# Designing a nanobody against a Corynebacterium O-methyltransferase

The target is an O-methyltransferase from Corynebacterium.

Target sequence: MTDELRFYLESTTELDPTLEQAYEDAHEFGLPVPDIVTGRLLTTLTAATQAQAAIAITPAANVVGLYLLAGLGTNGILTCVAPEPEHQRFARQAFRSAGYSPSRIRFLPSRPLDVMGRLASHSYQLIYAEISPVDLKALVNTALPLLTTGGSIILPDVLFSGALIDEFRATRDMIAAREADEYICALEGVYVTRLPLGSGMTIITKLA

Starting nanobody, numbered sequentially along the chain: EVQLVESGGGLVQAGGSLRLSCVASGITTRLSYAAWYRQPPGNERDWVATIIIGRTYYADSVKGRFTVSRDNAKNTLYLQMNSLEPEDTATYYCWDRRNDIWGQGTLVTVSS

The predicted pose of the binder on its target:
Amino acid sequence: MTDELRFYLESTTELDPTLEQAYEDAHEFGLPVPDIVTGRLLTTLTAATQAQAAIAITPAANVVGLYLLAGLGTNGILTCVAPEPEHQRFARQAFRSAGYSPSRIRFLPSRPLDVMGRLASHSYQLIYAEISPVDLKALVNTALPLLTTGGSIILPDVLFSGALIDEFRATRDMIAAREADEYICALEGVYVTRLPLGSGMTIITKLA
Amino acid sequence: EVQLVESGGGLVQAGGSLRLSCVASGITTRLSYAAWYRQPPGNERDWVATIIIGRTYYADSVKGRFTVSRDNAKNTLYLQMNSLEPEDTATYYCWDRRNDIWGQGTLVTVSS
């Protein structure tokens, strides 16, 4: 996505004050956040799939969680996975400010690979995950059993803006990301879509 | 009542630097969607730079020379202008998109 297209989309998309505050809080603490286009896609996917359960694996659950909650039904449950108590506090504050009941949110103060295997299988419609490239394959393998049929895993910023094609100057993380991308594209029983959002987003949808 | 007040303009020689400030007062508490425009003498207002939730965008004529930033605690938007050229001579305006409010401007004159 070009800078001109991103500027047009961001300058013509309005955010409510609570979401604006969440972005400012994340920026002040140096937390990476999805751009507005990515965030709106998350809301759209949860609404369009009529999602009842979603997982957010991110330090910035205040921003990502608000997007997911906006698309979830009134009784829909968001599970937030992050080890840092401070990230949990920011997310609780943002959700309360937006008027979401605490009963709609479950916080797991754990590393994703330590806790995901214990979550209920076939129970989630959407899993949003920010994780190190070296852990991408393990995350996908752990997350796929948690999805209902037609559910999706969203992996933001995993394609290094297309730099993965250059093997000559690859870093350790780029090598791991390329290996994960090849692995994901070869998976059976899923549909894989890659989008030019951020530095490249991968969506994995479970077919059966 | 929301008001924007620009300051920091003045006379500077080509190659010099200035930092402009835009202070918001009244009911607006943030400049999350804000921009700098400029009006050269005898011309229309031209877009210079925009900040949207911490992401910044620039007109081609100022890329690499100008930097927009914000201080939330002071409710202030900044424009750092480096490597100034005579063509940068203009009255510079701050614009708050949310309230559709302009400041009164600050004059920048870049001499050869």
């Amino acid at each position: 996505m070009t800078d001109e297209l991103r500027f047009y989309l961001e300058s013509t998309t309005e955010l409510d004050p609570t979401l604006e505050q969440a972005y400012e809080d994340a920026h002040e603490f140096g937390l990476p956040v999805p751009d507005i286009v990515t965030g709106r896609l998350l809301t759209t996917l949860t609404a369009a799939t009529q999602a009842q359960a979603a997982i957010a694996i991110t330090p910035a659950a205040n921003v990502v969680g608000l997007y997911l909650l906006a698309g979830l039904g009134t009784n829909g449950i968001l599970t937030c996975v992050a080890p840092e108590p401070e990230h949990q506090r920011f997310a609780r504050q943002a959700f309360r400010s937006a008027g979401y009941s605490p009963s709609r949110i479950r916080f797991l103060p754990s590393r994703p690979l330590d806790v995901m295997g214990r979550l209920a299988s076939h129970s989630y419609q959407l899993i949003y995950a920010e994780i190190s490239p070296v852990d991408l394959k393990a995350l996908v393998n752990t997350a796929l059993p948690l999805l209902t049929t037609g559910g999706s895993i969203i992996l933001p910023d995993v394609l290094f803006s297309g730099a993965l094609i250059d093997e000559f100057r690859a870093t350790r993380d780029m090598i791991a990301a390329r290996e994960a991308d090849e692995y994901i594209c070869a998976l059976e029983g899923v549909y894989v879509t890659r989008l030019p959002l951020g530095s490249g987003m991968t969506i994995i949808t479970k077919l059966a | 009542e929301v008001q924007l007040v620009e300051s920091g303009g003045g006379l500077v020689q080509a190659g010099g630097s200035l930092r402009l400030s835009c202070v918001a007062s009244g009911i607006t508490t943030r400049l999350s969607y804000a921009a700098w425009y400029r009006q050269p003498p005898g011309n229309e207002r031209d877009w210079v730079a925009t900040i949207i939730i911490g992401r910044t965008y620039y007109a081609d004529s100022v890329k690499g020379r100008f930097t927009v930033s914000r201080d939330n605690a002071k409710n202030t938007l900044y424009l750092q202008m480096n490597s100034l050229e005579p063509e940068d001579t203009a009255t510079y305006y701050c614009w708050d998109r949310r309230n559709d409010i302009w400041g009164q401007g600050t004059l920048v004159t870049v001499s050869s």

All structures and outcomes described here are computed predictions, and none is an experimental measurement.

## 1. Position 32, S to Y

The first variant changes S to Y at position 32, in CDR1, where the serine only grazes target E20 and E24. Predicted stability is essentially unchanged, so the starting design remains the template. The ring lies against both glutamates, while binder R30 gains a salt bridge to target E24 and binder Y33 reaches target I36. These contacts do not explain why nothing improves.

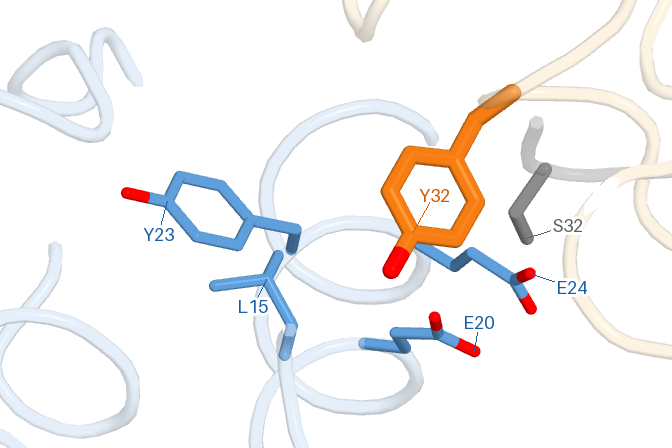
S to Y at position 32 near target E20, Y23 and E24, with the old side chain gray, the new one orange and target residues blue. In every panel, a dashed line is a polar contact in that particular model; the text counts only contacts that most of the models share.

## 2. Position 55, R to E

In CDR2, R55 forms a salt bridge with target E10 but also rests against the like-charged target R6. Changing R to E at position 55 is predicted to destabilize the complex, and the variant is dropped. The glutamate cannot be placed reliably. Probably, facing E10 with a negative charge costs more than relieving the repulsion with R6 returns.

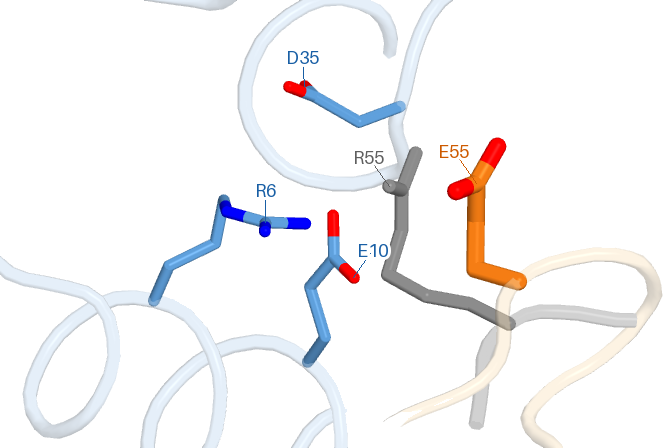
R to E at position 55, with target R6, E10 and D35.

## 3. Position 33, Y to R

This variant changes Y to R at position 33, a CDR1 site that leans on target E20. It is predicted to stabilize the complex and becomes the template.

The arginine hydrogen-bonds to the backbone of target E10 and T13 and lies against L15. In CDR3, R97 gains a salt bridge to target E14, and R98 switches its bridge from target E20 to E24. The benefit may come from the new bonds, or simply from removing a ring and letting the loops resettle.

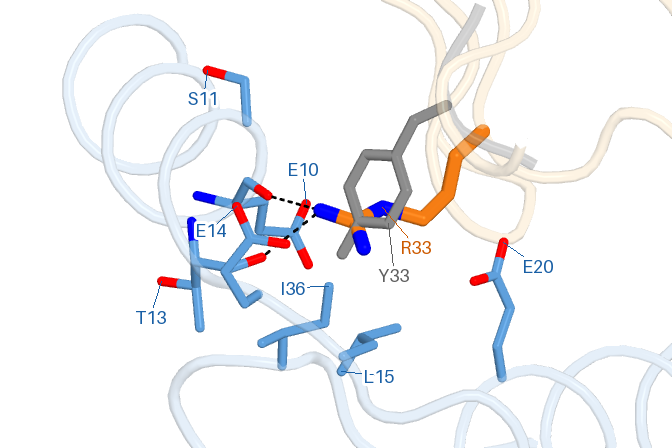
Y to R at position 33, with target E10, T13, L15 and E20.

## 4. Position 50, T to I

T50, in CDR2, sits against target F7. A change of T to I at position 50 is predicted to destabilize the complex, so the threonine stays. Isoleucine still touches F7, but binder I52 no longer does, and binder R55 and Y57 lose their polar bonds to target E10. Despite new contacts at target D3, E4 and V33, the extra bulk seems to push CDR2 out of register.

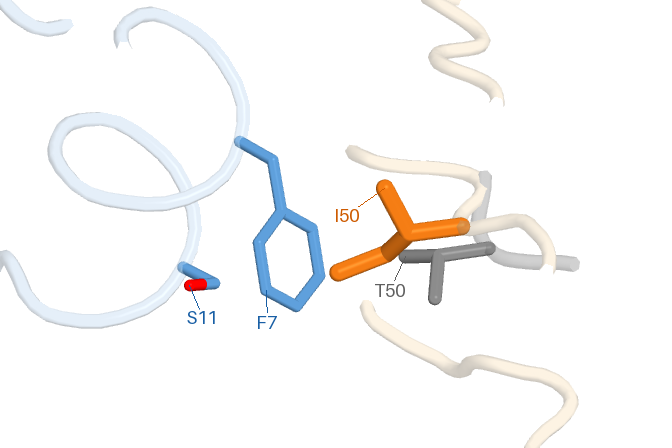
T to I at position 50, with target F7 and S11.

## 5. Positions 53 and 98, I to F and R to K

Two changes come together: I to F at position 53 in CDR2, and R to K at position 98 in CDR3. I53 contacts target Y23, while R98 touches target E20 and pairs with E24. The combination is predicted to stabilize the complex, and both changes enter the template.

F53 spreads over target L15, Y23 and E24, and its backbone hydrogen-bonds to H27. K98 keeps the E20 contact without the salt bridge. Binder A35 and Y37 now reach target F7, as I52 lets go of it. A broader ring on the helix is a plausible explanation, but the two changes cannot be credited separately.

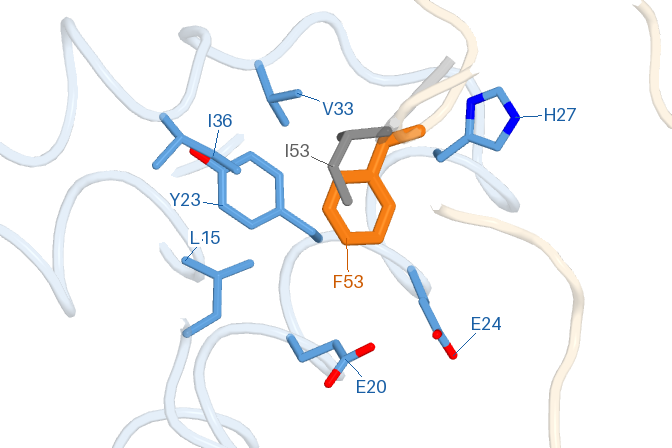
I to F at position 53, with target L15, Y23, E24 and H27.

## 6. Position 35, A to Y

Next comes A to Y at position 35, where the CDR1 methyl group meets target F7. The prediction is a strongly destabilized complex, and alanine is retained. Tyrosine touches target F7 and S11, but binder Y37 loses F7, and framework W47 loses target D3 and E4. There appears to be too little room here for a ring, which props the surfaces apart.

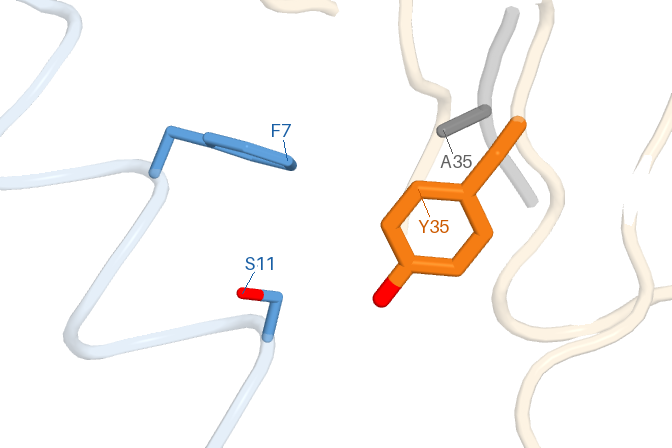
A to Y at position 35, with target F7 and S11.

## 7. Positions 30 and 58, R to L and Y to L

This variant combines R to L at position 30 with Y to L at position 58. R30, in CDR1, forms salt bridges with target E24 and E28; Y58, in CDR2, bonds to target D3 through its backbone. Together they are predicted to destabilize the complex severely, and neither is kept.

L58 preserves the backbone bond, L30 finds no lasting partner, and binder A35 and W95 come away from target F7. Leucine is a poor chemical match for the glutamates, but losing the tyrosine could matter as much.

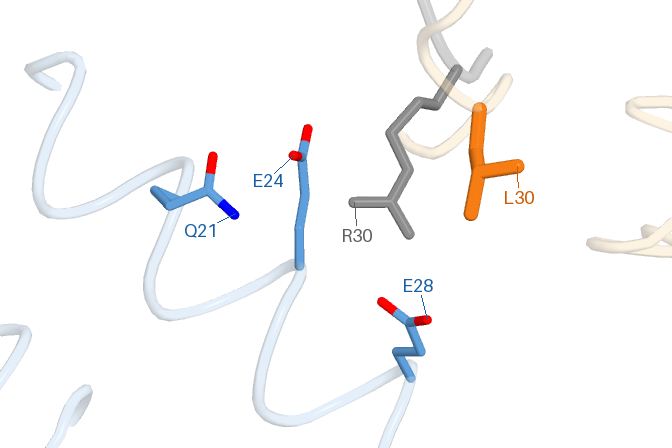
R to L at position 30, with target Q21, E24 and E28.

## 8. Position 30, R to N

Here the change is R to N at position 30 alone, again removing the partner of target E24 and E28. Predicted stability hardly moves, and the template keeps R30. Asparagine hydrogen-bonds to E24, so a neutral polar group seems sufficient. Loss of charge alone is therefore unlikely to explain the previous variant.

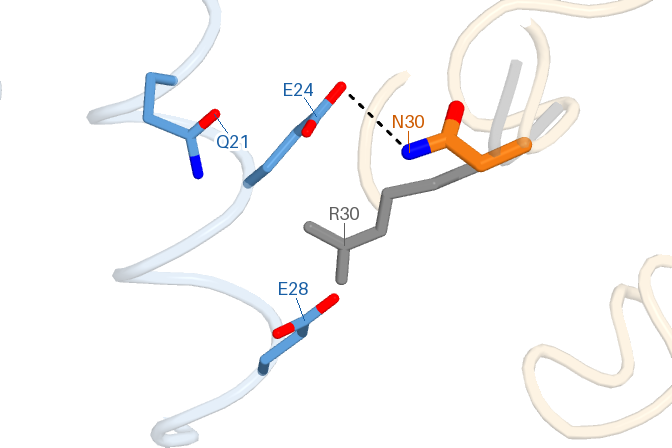
R to N at position 30, with target Q21, E24 and E28.

## 9. Position 57, Y to W

Y57, in CDR2, lies across target D3, R6, F7 and E10 and hydrogen-bonds to E10. Changing Y to W at position 57 is predicted to destabilize the complex greatly, and is set aside. Tryptophan touches F7 and bonds to D3 instead of E10, while binder A35 and Y37 lose F7. The larger ring presumably cannot reproduce the fit of the phenol and its hydroxyl.

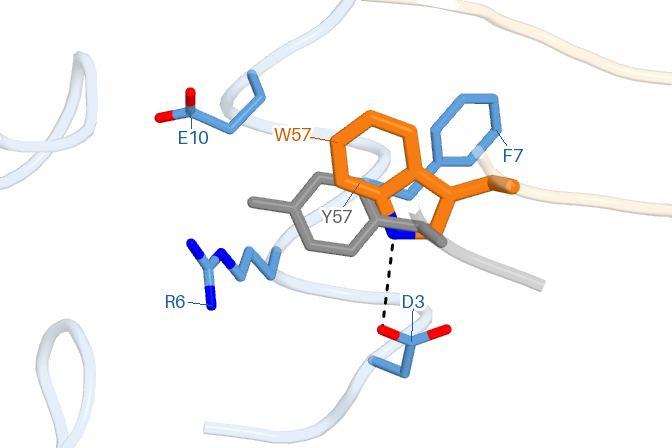
Y to W at position 57, with target D3, R6, F7 and E10.

## 10. Position 55, R to Y

In the current template, R55 pairs with target E10 and touches D35. With R to Y at position 55, the complex is predicted to be destabilized, so arginine remains. Tyrosine settles along the target's V33–D35 loop, hydrogen-bonding to its backbone. The salt bridge is gone, however, and binder Y57 loses both its F7 contact and its E10 bond. Holding E10 appears to be worth more than covering the loop.

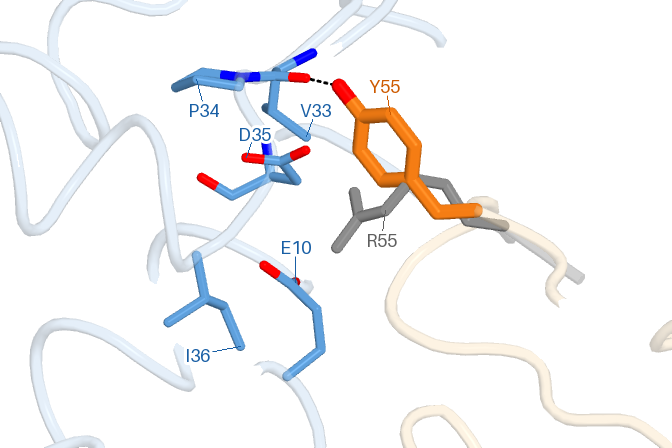
R to Y at position 55, with target E10, V33, P34 and D35.

## 11. Position 33, R to V

The next change is R to V at position 33, whose arginine now rests on target L15. It is predicted to be roughly neutral, and the template stands. Valine makes no persistent contact with the target. That suggests the earlier gain at this position owed more to removing tyrosine than to adding arginine, although the template has changed in between.

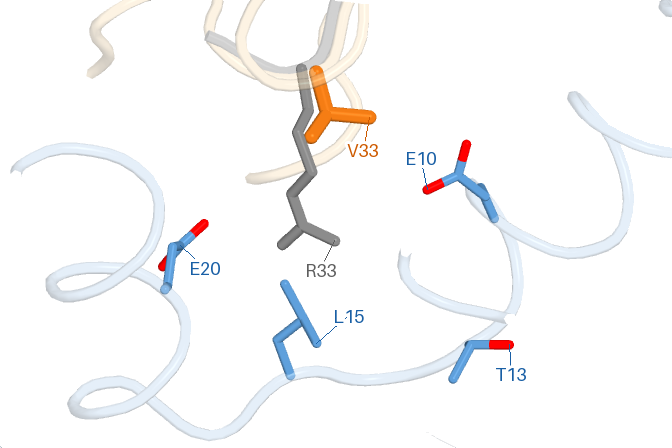
R to V at position 33, with target E10, T13, L15 and E20.

## 12. Position 57, Y to R

Y to R at position 57 replaces the ring spanning target D3, R6, F7 and E10 with a flexible cation. A large destabilization of the complex is predicted, and the variant is discarded. Arginine forms a salt bridge with D3 but sits near the positive R6 and abandons F7 and E10. Binder Y58 also loses its backbone bond to D3. One ion pair apparently cannot replace the ring's fit.

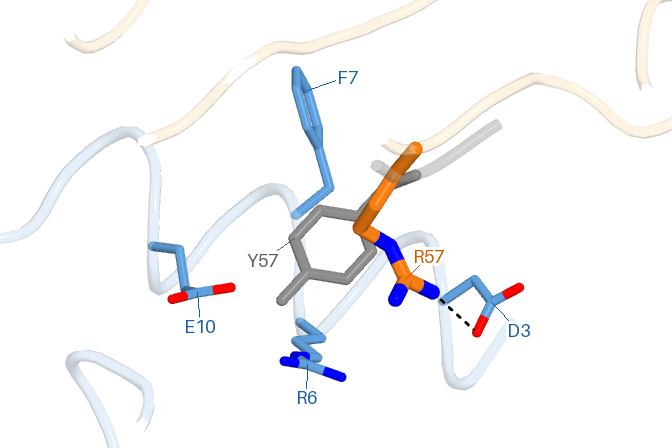
Y to R at position 57, with target D3, R6, F7 and E10.

## 13. Position 57, Y to A

Changing Y to A at position 57 trims the same ring, with its hydrogen bond to target E10, to a methyl group. This too is predicted to destabilize the complex sharply, and Y57 stays. Alanine touches only target F7, which binder A35, Y37 and W95 all lose. With larger, charged and smaller replacements all costly, tyrosine seems to hold this whole patch in position.

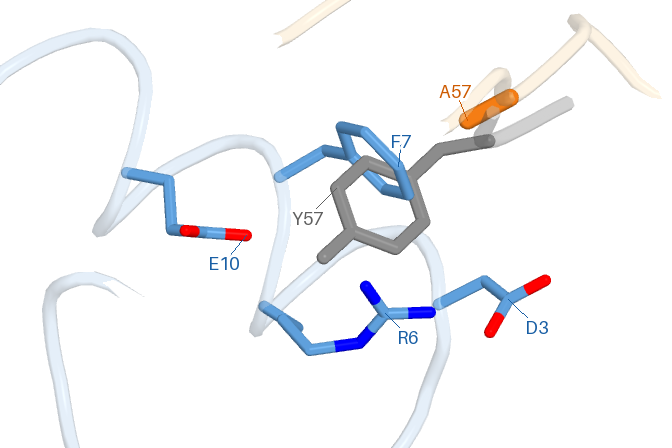
Y to A at position 57, with target D3, R6, F7 and E10.

## 14. Position 32, S to Y

S to Y at position 32 returns on a template carrying R33, F53 and K98, where the serine just brushes target E24. This time it is predicted to stabilize the complex, and it is carried forward.

The ring lies on target E24, H27 and E28 and hydrogen-bonds to E28. Binder F53 gains packing against H27, and K98 pairs with E24. The intervening changes probably position the tyrosine further along the helix, where its ring and hydroxyl both find partners.

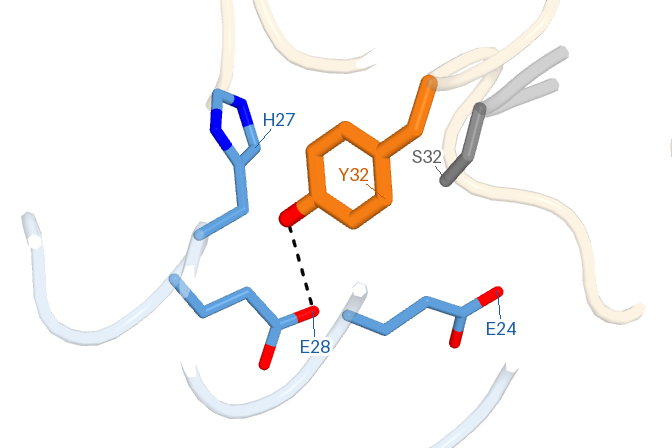
S to Y at position 32, with target E24, H27 and E28.

## 15. Position 52, I to R

I52, in CDR2, rests against target E10. The variant with I to R at position 52 is predicted to destabilize the complex markedly and is not adopted. The arginine forms a salt bridge with E10, bonds to its backbone and reaches target I36. But binder R55 loses E10 and D35, and Y57 loses target F7. The new charge seems to compete for a glutamate that already has a partner.

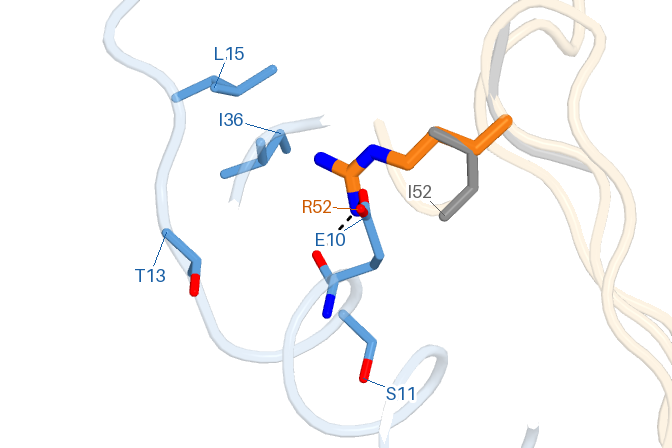
I to R at position 52, with target E10, S11 and I36.

## 16. Position 55, R to E

R to E at position 55 is tried again, with the arginine now bridging to target E10 and touching D35. The complex is predicted to be heavily destabilized, leaving the template as it is. Glutamate only skims target R6, and binder Y57 loses its bond to E10. Repulsion from the acidic E10 and D35 is the likely cause.

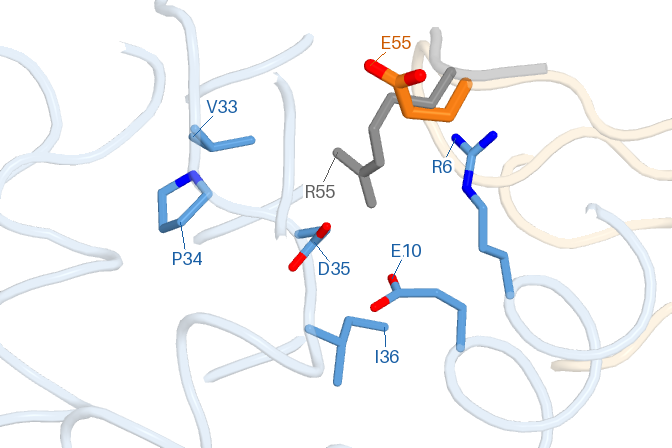
R to E at position 55, with target R6, E10 and D35.

## 17. Position 50, T to G

T to G at position 50 removes a side chain that contacts target F7. The change is predicted to stabilize the complex and joins the template.

Glycine scarcely meets F7, but binder I52 regains it, and R33 bonds again to the backbone of target E10 and T13. Some contacts go, including binder Y37 with F7 and R33 with target E20. Since isoleucine here was unfavorable, the likely lesson is that less bulk lets F7 seat more comfortably.

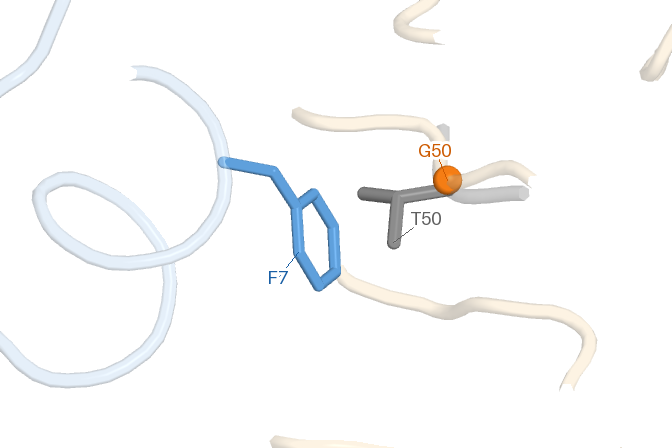
T to G at position 50, with target F7.

## What the predictions favor

The best design carries Y32, R33, G50, F53 and K98. It is predicted to form a far more stable complex than the starting nanobody, with a confidently modelled interface.

Final sequence: EVQLVESGGGLVQAGGSLRLSCVASGITTRLYRAAWYRQPPGNERDWVAGIIFGRTYYADSVKGRFTVSRDNAKNTLYLQMNSLEPEDTATYYCWDRKNDIWGQGTLVTVSS

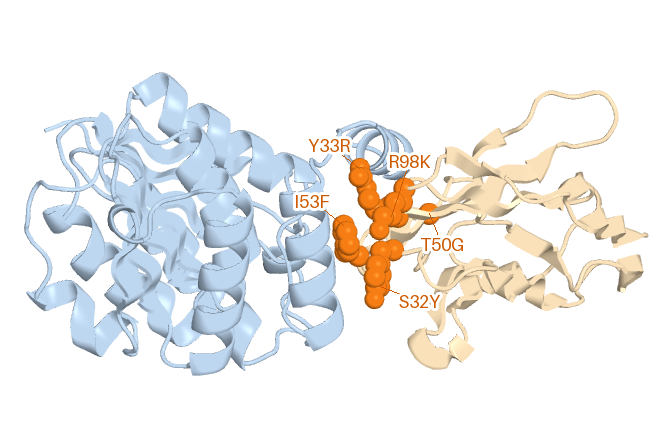
The final complex, with the target pale blue, the binder pale orange and side chains that differ from the start as orange spheres.

The predictions favor enclosing target F7 without crowding it. Binder A35, W47, I52, Y57 and W95 surround the ring, and positions 35 and 50 do best small. Target E10 is best served by tyrosine at binder position 57 and arginine at 55.

Along the target's Y23–E28 stretch, the favored designs have aromatics at binder positions 32 and 53, though Y32 helps only in the later context and F53 was never tested alone. Binder K63, R97 and K98 pair with target D3, E14 and E24 respectively, while positions 30 and 33 tolerate losing their charge.

The changes to avoid are added bulk beside F7, an acid at 55, a competing arginine at 52 and replacement of Y57. On this surface, a new contact is rarely predicted to pay if it disturbs the hold on F7 and E10.